# Side-chain swaps in an antibody Fv directed at a Persicobacter HPt domain-containing protein

The target is an HPt domain-containing protein from Persicobacter.

Target sequence: MSKLTDLTYLKSVCDGDSSFMTEMIETFLQGTPEIIDQLKVACKNQNWAEVGAVAHKVKPSITFMGIESMKDLILDIEHSGKDARNVEKLLGKIEEFENGCEMAYQELRETIAEINA

Starting Fv, numbered sequentially along each chain: VH: EVQLQESGPSLVKPSQTLSLTCSVTGDKHPSSIWSWIRKFPGNKLEYMGYIDFLGNTYYHPSLKSRISITRDTSKNQYYLQLNSVTTEDTATYYCARGLLTYWGQGTSVTVSS VL: DIVLTQSPATLSVTPGDSVSLSCRASQSVEFYLHWYQQKSHESPRLLIKYTSSLESGIPSRFSGSGSGTDFTLSINSVETEDFGMYFCQQSFSNPYTFGGGTKLEIK

Folding the sequences together gives this model.
């Protein structure tokens, strides 16, 4: 079974500081659901520029958590919003991104439990 | 050792804006998240919000219309702005690093005519 | 908001006694429950993170246990420097919330 998250990069940034690594993961877990809600609200209000801006802000978090399966999707959401292209499919893409993140949350919570056991 | 120091006015008039600064020294990692917490008379603690390493903010829903948390990473300073204060905003204000791991010493703020 | 209820509100003890402080959450916070000490005119100090992980520099007479909704901070053989306020705090969901505190005082 393949992991959705690859924390190799995060571990290198944290330089073996597991408390700092926990803080980074917790920031993702706490903040990302609210960012996804912002994406959905902006999309439903047809505010495409805002979809692009919010997607742009969440991209670094995907990189830090090593969620490679979601990287192309969040880029596509960003560009679709910025260019106002393919917007009829955009809500479905945001929901796909949400589902991918939900599965990553489970892995990350297990990682926090292992770090703090 | 990470050290946090709050600074700002100790007295603010109702309807004015409260502005506080958190100055940070000794931090080994550039930053993760930075929080503001206040303690009311009677020992009630309220989490006010945070700013994270990406510049994203979270604000307590009851404060959302009048709070702003910002930063200047080149100065290692983090700022709280609370608009339209009332006497109910009288409290000791703390900044904290991370998930409340390191706290500043606190600054007492009184809102009074 | 997740409400944390601490009991007792005040606990009067003699140095050398062992004590337990309770924190009950209105809904599960899993293991995201932390304990702080605050002495008069000082800032809060983190004692226990994630239910049971002792923060560096905190004496081993402090320990934490529990899960879900029921949590306990234990102090084995209270020392005179331990008197003060104790707060629990959850980081399971925003907004983070604190308990109302337990005052540990000398009898």
């Amino acid at each position: 079974m393949s992991k959705l998250t690859d924390l190799t990069y995060l571990k290198s940034v944290c330089d073996g500081d597991s408390s700092f690594m926990t803080e980074m993961i917790e920031t993702f877990l706490q903040g990302t659901p609210e960012i996804i809600d912002q994406l959905k609200v902006a999309c439903k209000n047809q505010n495409w520029a805002e979809v692009g801006a919010v997607a742009h802000k969440v991209k670094p978090s995907i990189t830090f958590m090593g969620i490679e399966s979601m990287k192309d999707l969040i880029l596509d959401i960003e560009h679709s919003g910025k260019d106002a292209r393919n917007v009829e499919k955009l809500l479905g893409k945001i929901e796909e991104f949400e589902n991918g993140c939900e599965m990553a949350y489970q892995e990350l919570r297990e990682t926090i439990a292992e770090i703090n056991a | 050792e990470v050290q946090l120091q709050e600074s700002g006015p100790s007295l603010v008039k109702p309807s004015q804006t409260l502005s506080l600064t958190c100055s940070v020294t000794g931090d080994k990692h550039p930053s993760s998240i930075w929080s503001w917490i206040r303690k009311f008379p009677g020992n009630k603690l309220e989490y006010m919000g945070y700013i994270d390493f990406l510049g994203n903010t979270y604000y307590h829903p009851s404060l959302k219309s009048r709070i702003s948390i910002t930063r200047d990473t080149s100065k290692n300073q983090y700022y709280l702005q609370l608009n339209s204060v009332t006497t109910e905003d009288t409290a000791t204000y703390y900044c904290a690093r991370g998930l409340l791991t390191y706290w500043g010493q606190g600054t007492s703020v009184t809102v009074s005519s | 908001d997740i409400v944390l209820t601490q009991s007792p509100a005040t606990l009067s003890v003699t140095p050398g006694d062992s004590v337990s402080l309770s924190c009950r959450a209105s809904q599960s916070v899993e293991f995201y429950l932390h304990w702080y000490q605050q002495k008069s005119h000082e800032s809060p100090r983190l004692l226990i993170k994630y239910t049971s992980s002792l923060e560096s520099g905190i004496p081993s007479r402090f320990s934490g246990s529990g899960s879900g909704t029921d949590f306990t901070l234990s102090i084995n053989s209270v020392e005179t420097e331990d008197f003060g306020m104790y707060f629990c705090q959850q980081s399971f969901s925003n907004p983070y919330t604190f308990g109302g505190g337990t005052k540990l005082e000398i009898k």

Every effect described here is judged from a predicted complex, so both structures and outcomes are computed rather than measured.

## Design 1

The swaps are VH T101Y and VL F31I/S93Y. VL Phe31 rests against target Ile112 and Ala113, while VH Thr101 and VL Ser93 only graze Glu23 and Gln30. The combination is computed to be neutral, and the starting Fv remains the current lead. VL Ile31 keeps only Ala113, and neither tyrosine gains a firm contact. Added contacts elsewhere, including VL Phe92 with target Arg109, may offset the losses.

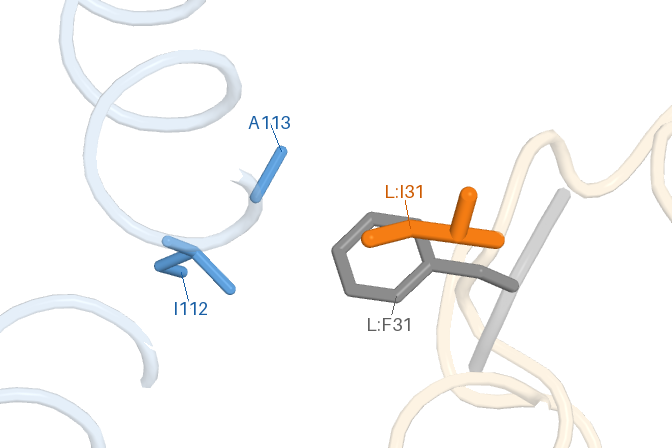
VL F31I beside target Ile112 and Ala113, with the old side chain gray, the new one orange and target residues blue. Dashes in these pictures mark polar contacts in a single prediction; some don't hold up in repeat predictions, and the text doesn't count them.

## Design 2

This design carries VH S31G/I33Y and VL S53H. VH Ile33 lies against target Thr27, and the two serines brush Phe20 and Asn116. The result is computed to be unfavorable. No reliable binding arrangement emerges, so crowding of the target helix by the bulkier tyrosine is only a possibility.

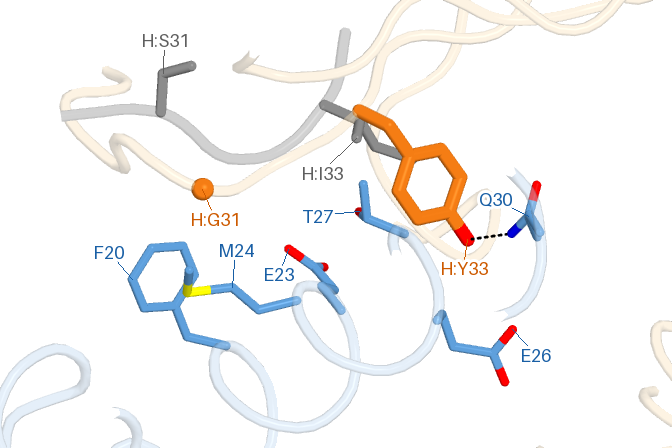
VH S31G/I33Y near target Phe20, Glu23, Met24 and Thr27.

## Design 3

VH H29Q/G98S and VL S53M replace residues in marginal contact with target Asp17, Glu23 and Asn116, respectively. Together they are computed to be strongly unfavorable, and the complex becomes uncertain. Such light contacts do not explain the loss, although replacing glycine could restrict the shape of CDR-H3.

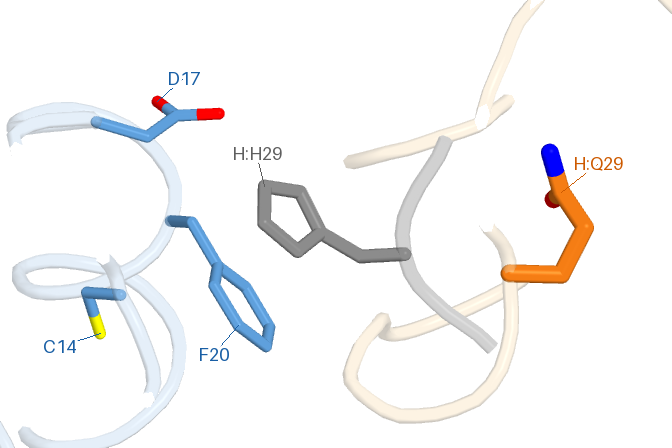
VH H29Q near target Cys14, Asp17 and Phe20.

## Design 4

The swaps are VH L54E/R97K and VL S91G. VH Leu54 covers target Pro60 and Ser61, VH Arg97 forms a salt bridge with Glu23, and the VL Ser91 backbone hydrogen-bonds to Gln30. The computed effect is strongly unfavorable, with no dependable placement of the Fv. A charge against proline or a shorter reach toward target Glu23 could each contribute.

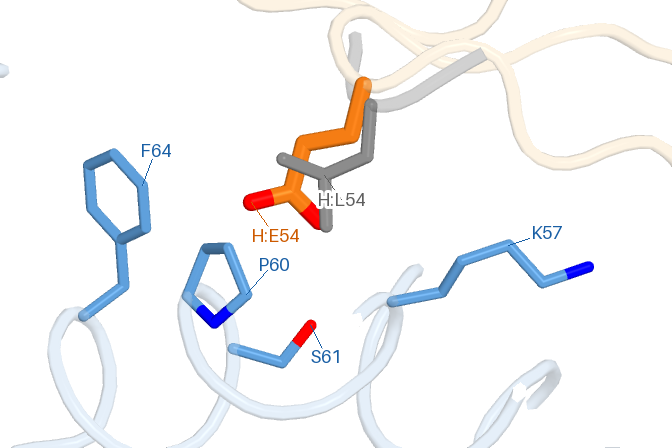
VH L54E, laid onto the earlier design's pose, near target Lys57, Pro60, Ser61 and Phe64.

## Design 5

Here VH R97K accompanies VL E30D/Y50L. VH Arg97 pairs with target Glu23, and VL Glu30 skims Arg109. VL Tyr50 contacts target Thr22 and Asn116 and hydrogen-bonds to Glu26. This set is computed to be strongly unfavorable and leaves the docking unresolved. Leucine cannot supply the tyrosine's hydrogen bond, but R97K, shared with design 4, is also suspect.

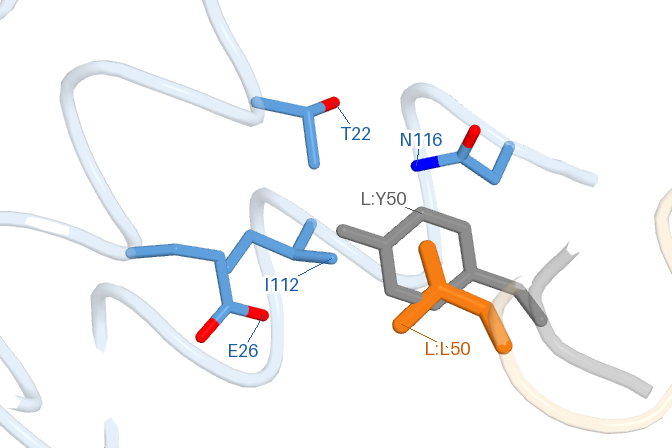
VL Y50L near target Thr22, Glu26, Ile112 and Asn116.

## Design 6

VH L54D and VL Y50T/S53Y replace the leucine on target Pro60 and Ser61, the tyrosine bonded to Glu26 and the serine near Asn116. The outcome is computed to be strongly unfavorable, without a trustworthy model of the complex. Both designs with an acid at VH 54, and both lacking VL Tyr50, fare badly, which implicates these positions without isolating either.

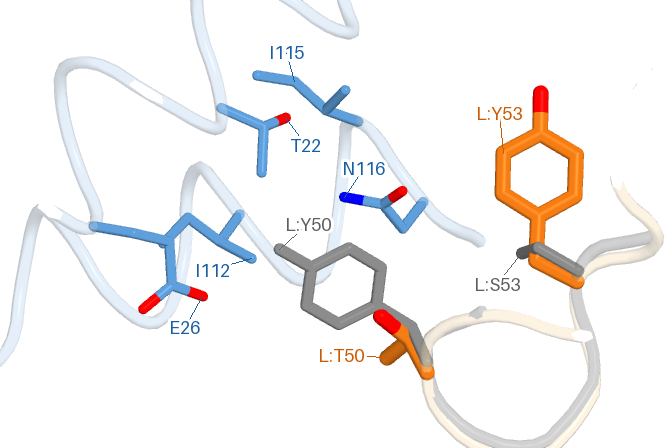
VL Y50T/S53Y, laid onto the earlier design's pose, near target Thr22, Glu26, Ile112 and Asn116.

## Design 7

VL Y32F removes the hydroxyl from a CDR-L1 ring lying against target Glu26. The swap is computed to be favorable, and this design becomes the current lead. VL Phe32 keeps Glu26 and also reaches target Arg109 and Ile112. VL Ser91 gains a hydrogen bond to target Glu26, and VL Lys49 gains one to Ser19. The nonpolar ring probably settles more easily against the isoleucine and the arginine's aliphatic stem.

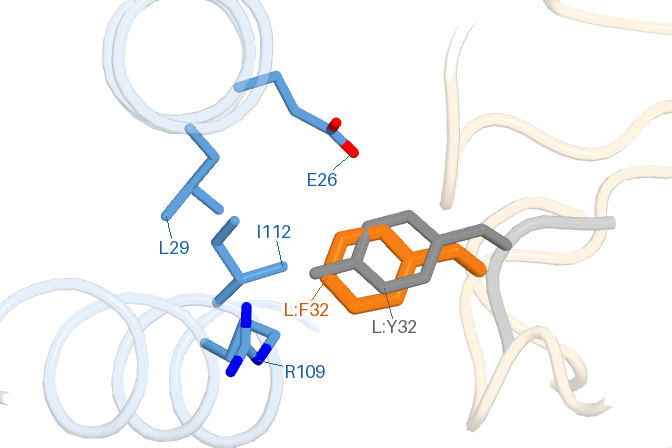
VL Y32F among target Glu26, Leu29, Arg109 and Ile112.

## Design 8

The swaps are VH S32N/N56F and VL Y96R. VH Ser32 contacts target Phe20, VH Asn56 hardly reaches Lys57, and VL Tyr96 leans on Gln30. The trio is computed to be favorable and joins the current lead. VH Phe56 nestles against target Ile35, Lys57 and Val58, VL Arg96 forms a salt bridge with Glu26, and VH Asn32 has no persistent contact. Hydrophobic burial and charge pairing are both plausible sources of the gain.

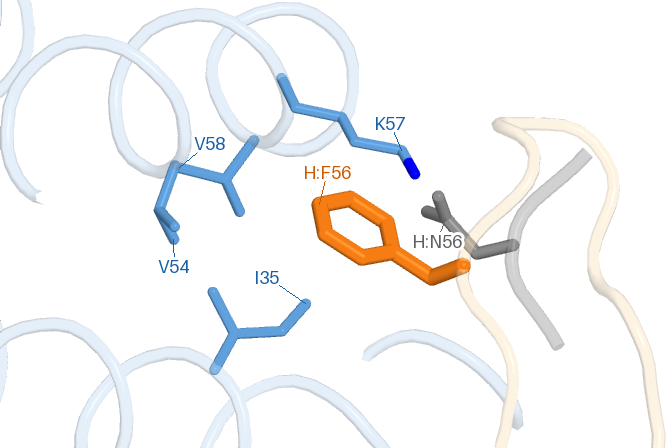
VH N56F beside target Ile35, Val54, Lys57 and Val58.

## Design 9

This design tests VH Y58E/L99R and VL K49H. VH Tyr58 lies on target Glu34, and VH Leu99 spans Glu23, Glu26 and Thr27. Framework residue VL Lys49 hydrogen-bonds to target Ser19. The computed outcome is unfavorable. VH Glu58 sits close to the like-charged Glu34, VH Arg99 shifts toward target Ser19 and Thr22, and VL His49 loses the hydrogen bond. Repulsion between the glutamates is one likely cost.

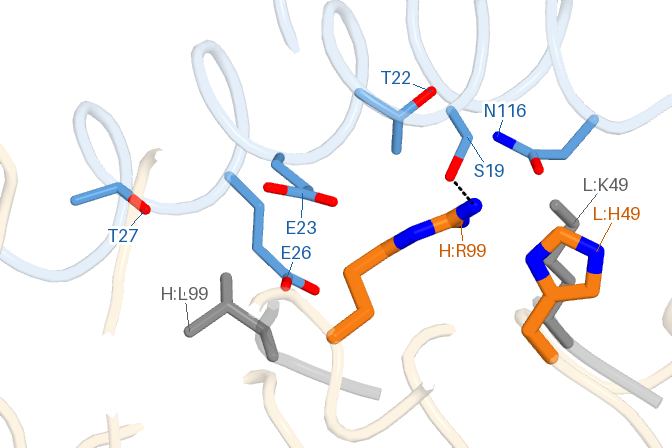
VH L99R and VL K49H near target Ser19, Thr22, Glu23, Glu26 and Asn116.

## Design 10

VH I33V shortens a side chain that now touches target Glu23, Met24 and Thr27. It is computed to make little difference, so the current lead stands. VH Val33 retains only Thr27, while VH Pro30 picks up target Phe20. Isoleucine's extra reach appears dispensable.

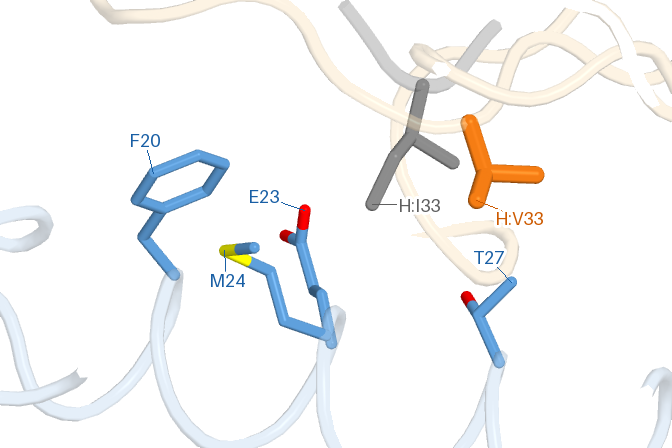
VH I33V near target Phe20, Glu23, Met24 and Thr27.

## Design 11

VH L99N alters the CDR-H3 leucine that lies across target Glu23, Glu26 and Thr27 and bonds to Glu23 through its backbone. This swap is computed to be favorable and enters the current lead. VH Asn99 stays against both glutamates and hydrogen-bonds to Glu26, while VH Pro30 and Asn32 gain contacts with target Phe20 and Glu23. An amide donor plausibly suits this acidic surface in the present setting.

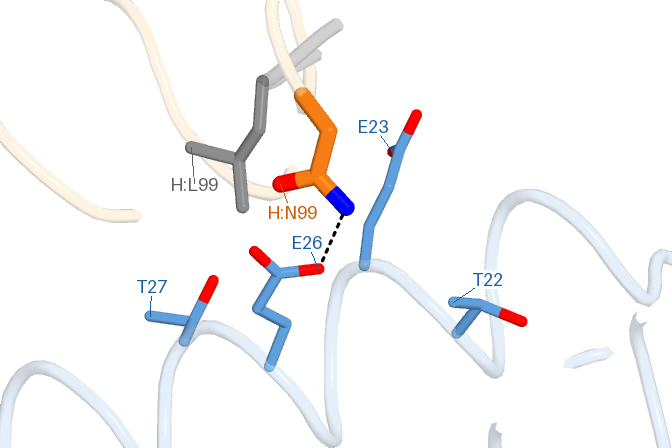
VH L99N beside target Thr22, Glu23, Glu26 and Thr27.

## Design 12

In VH I33P/L54S/Y58F, the outgoing isoleucine now only grazes target Thr27, the leucine covers Pro60, and the tyrosine contacts Glu34. The net effect is computed to be neutral, and the current lead is unchanged. VH Phe58 extends over target Gly31, Glu34 and Ile35, but VH Ser54 loses Pro60 and VH Pro33 remains marginal. Gain and loss may cancel.

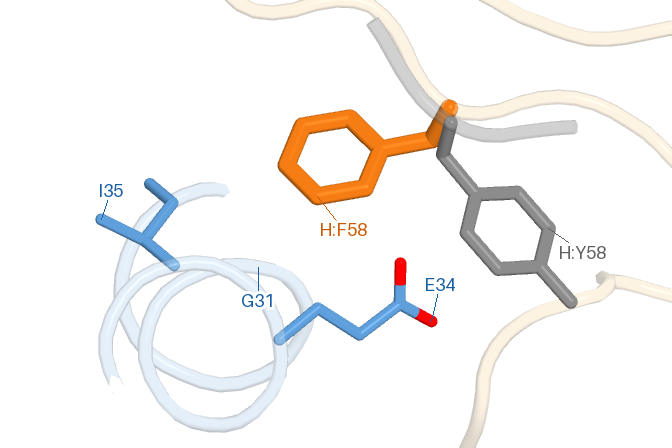
VH Y58F beside target Gly31, Glu34 and Ile35.

## Design 13

The swaps are VH P30R and VL F31Y/R96H. VH Pro30 contacts target Phe20, VL Phe31 covers Ile112 and Ala113, and VL Arg96 at this stage only brushes Glu26 and Gln30. The design is computed to be unfavorable. VH Arg30 finds no stable partner, and VL Tyr31 trades target Ile112 for hydrogen bonds to the backbone of Arg109 and Ala113. VL His96 bonds to target Gln30, but the VL Ser91 and Phe92 backbones release it. The new bonds apparently fail to repay the lost contacts.

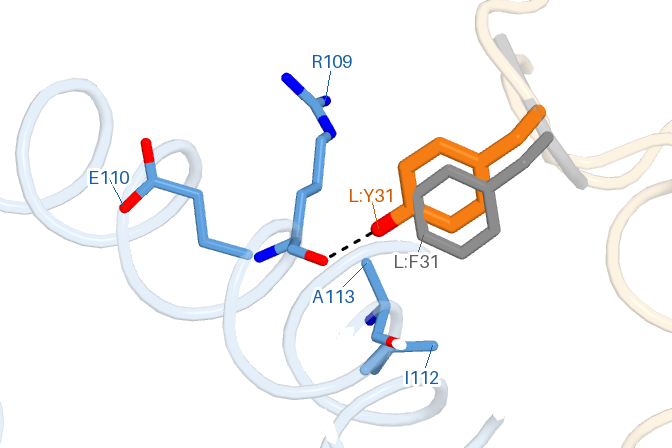
VL F31Y near target Arg109, Glu110, Ile112 and Ala113.

## Design 14

VH F56I/T101L is combined with VL S53G. VH Phe56 contacts target Ile35, Lys57 and Val58, VL Ser53 touches Asn116, and VH Thr101 has no regular partner. The computed result is strongly unfavorable. VH Ile56 retains only target Lys57, and the other two new residues make no lasting contact. Uncovering the hydrophobic patch is a likely cause, though it is not tested alone.

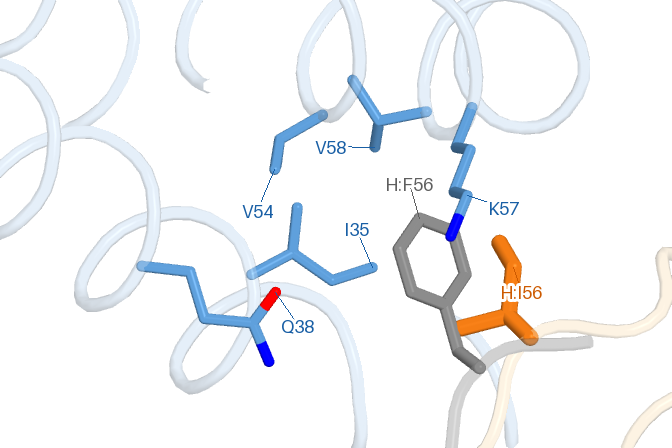
VH F56I near target Ile35, Val54, Lys57 and Val58.

## Design 15

VH I33P/Y58F/N99L replaces the isoleucine grazing target Thr27, the tyrosine on Glu34 and the asparagine bonded to Glu26. The combination is computed to be favorable and becomes the current lead. VH Pro33 sits on target Thr27, VH Phe58 covers Gly31, Glu34 and Ile35, and the restored VH Leu99 makes only faint contact. VL Arg96 regains its salt bridge with target Glu26, perhaps making the asparagine unnecessary. Keeping VH Leu54 may also explain the contrast with design 12, although the two differ at VH 99 as well.

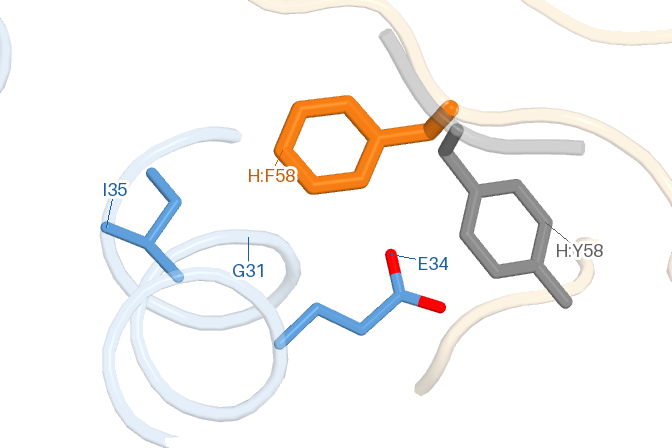
VH Y58F against target Gly31, Glu34 and Ile35.

## What the predictions favor

The best design overall is design 15, carrying VH S32N/I33P/N56F/Y58F and VL Y32F/Y96R. It is computed to be far more favorable than the start, with a confidently predicted interface.

Final sequence: VH: EVQLQESGPSLVKPSQTLSLTCSVTGDKHPSNPWSWIRKFPGNKLEYMGYIDFLGFTFYHPSLKSRISITRDTSKNQYYLQLNSVTTEDTATYYCARGLLTYWGQGTSVTVSS VL: DIVLTQSPATLSVTPGDSVSLSCRASQSVEFFLHWYQQKSHESPRLLIKYTSSLESGIPSRFSGSGSGTDFTLSINSVETEDFGMYFCQQSFSNPRTFGGGTKLEIK

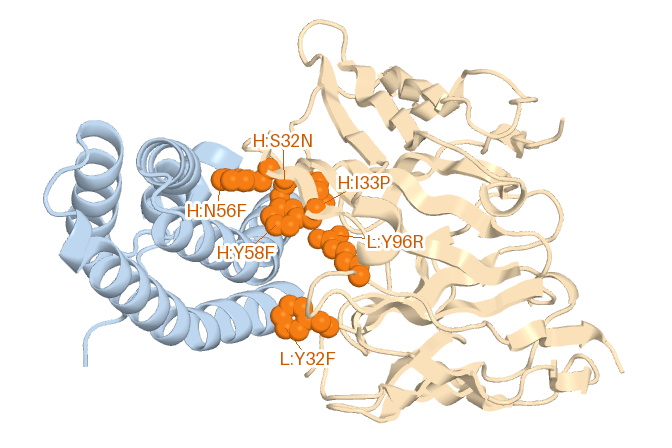
The whole final complex, with the target pale blue, the binder pale orange and side chains that differ from the start as orange spheres.

The predictions favor nonpolar side chains on both sides of a polar center. In CDR-H2, Phe53 covers target Phe20, Met24 and Phe64, Leu54 covers Pro60, and Phe56 and Phe58 flank Ile35. In CDR-L1, Phe31 and Phe32 meet target Ile112. The center calls for hydrogen-bond donors and positive charge: VL Tyr50, Ser91 and Arg96 converge on target Glu26, the latter two also hold Gln30, and VH Asn32 bonds to Glu23 and Thr27. VH 33 tolerates compact nonpolar residues, while the preference at VH 99 appears to depend on its surroundings.

Features to avoid are acids at VH 54 or 58, loss of the ring at VH 56 or VL 50, and lysine at VH 97, although each is seen only alongside other swaps.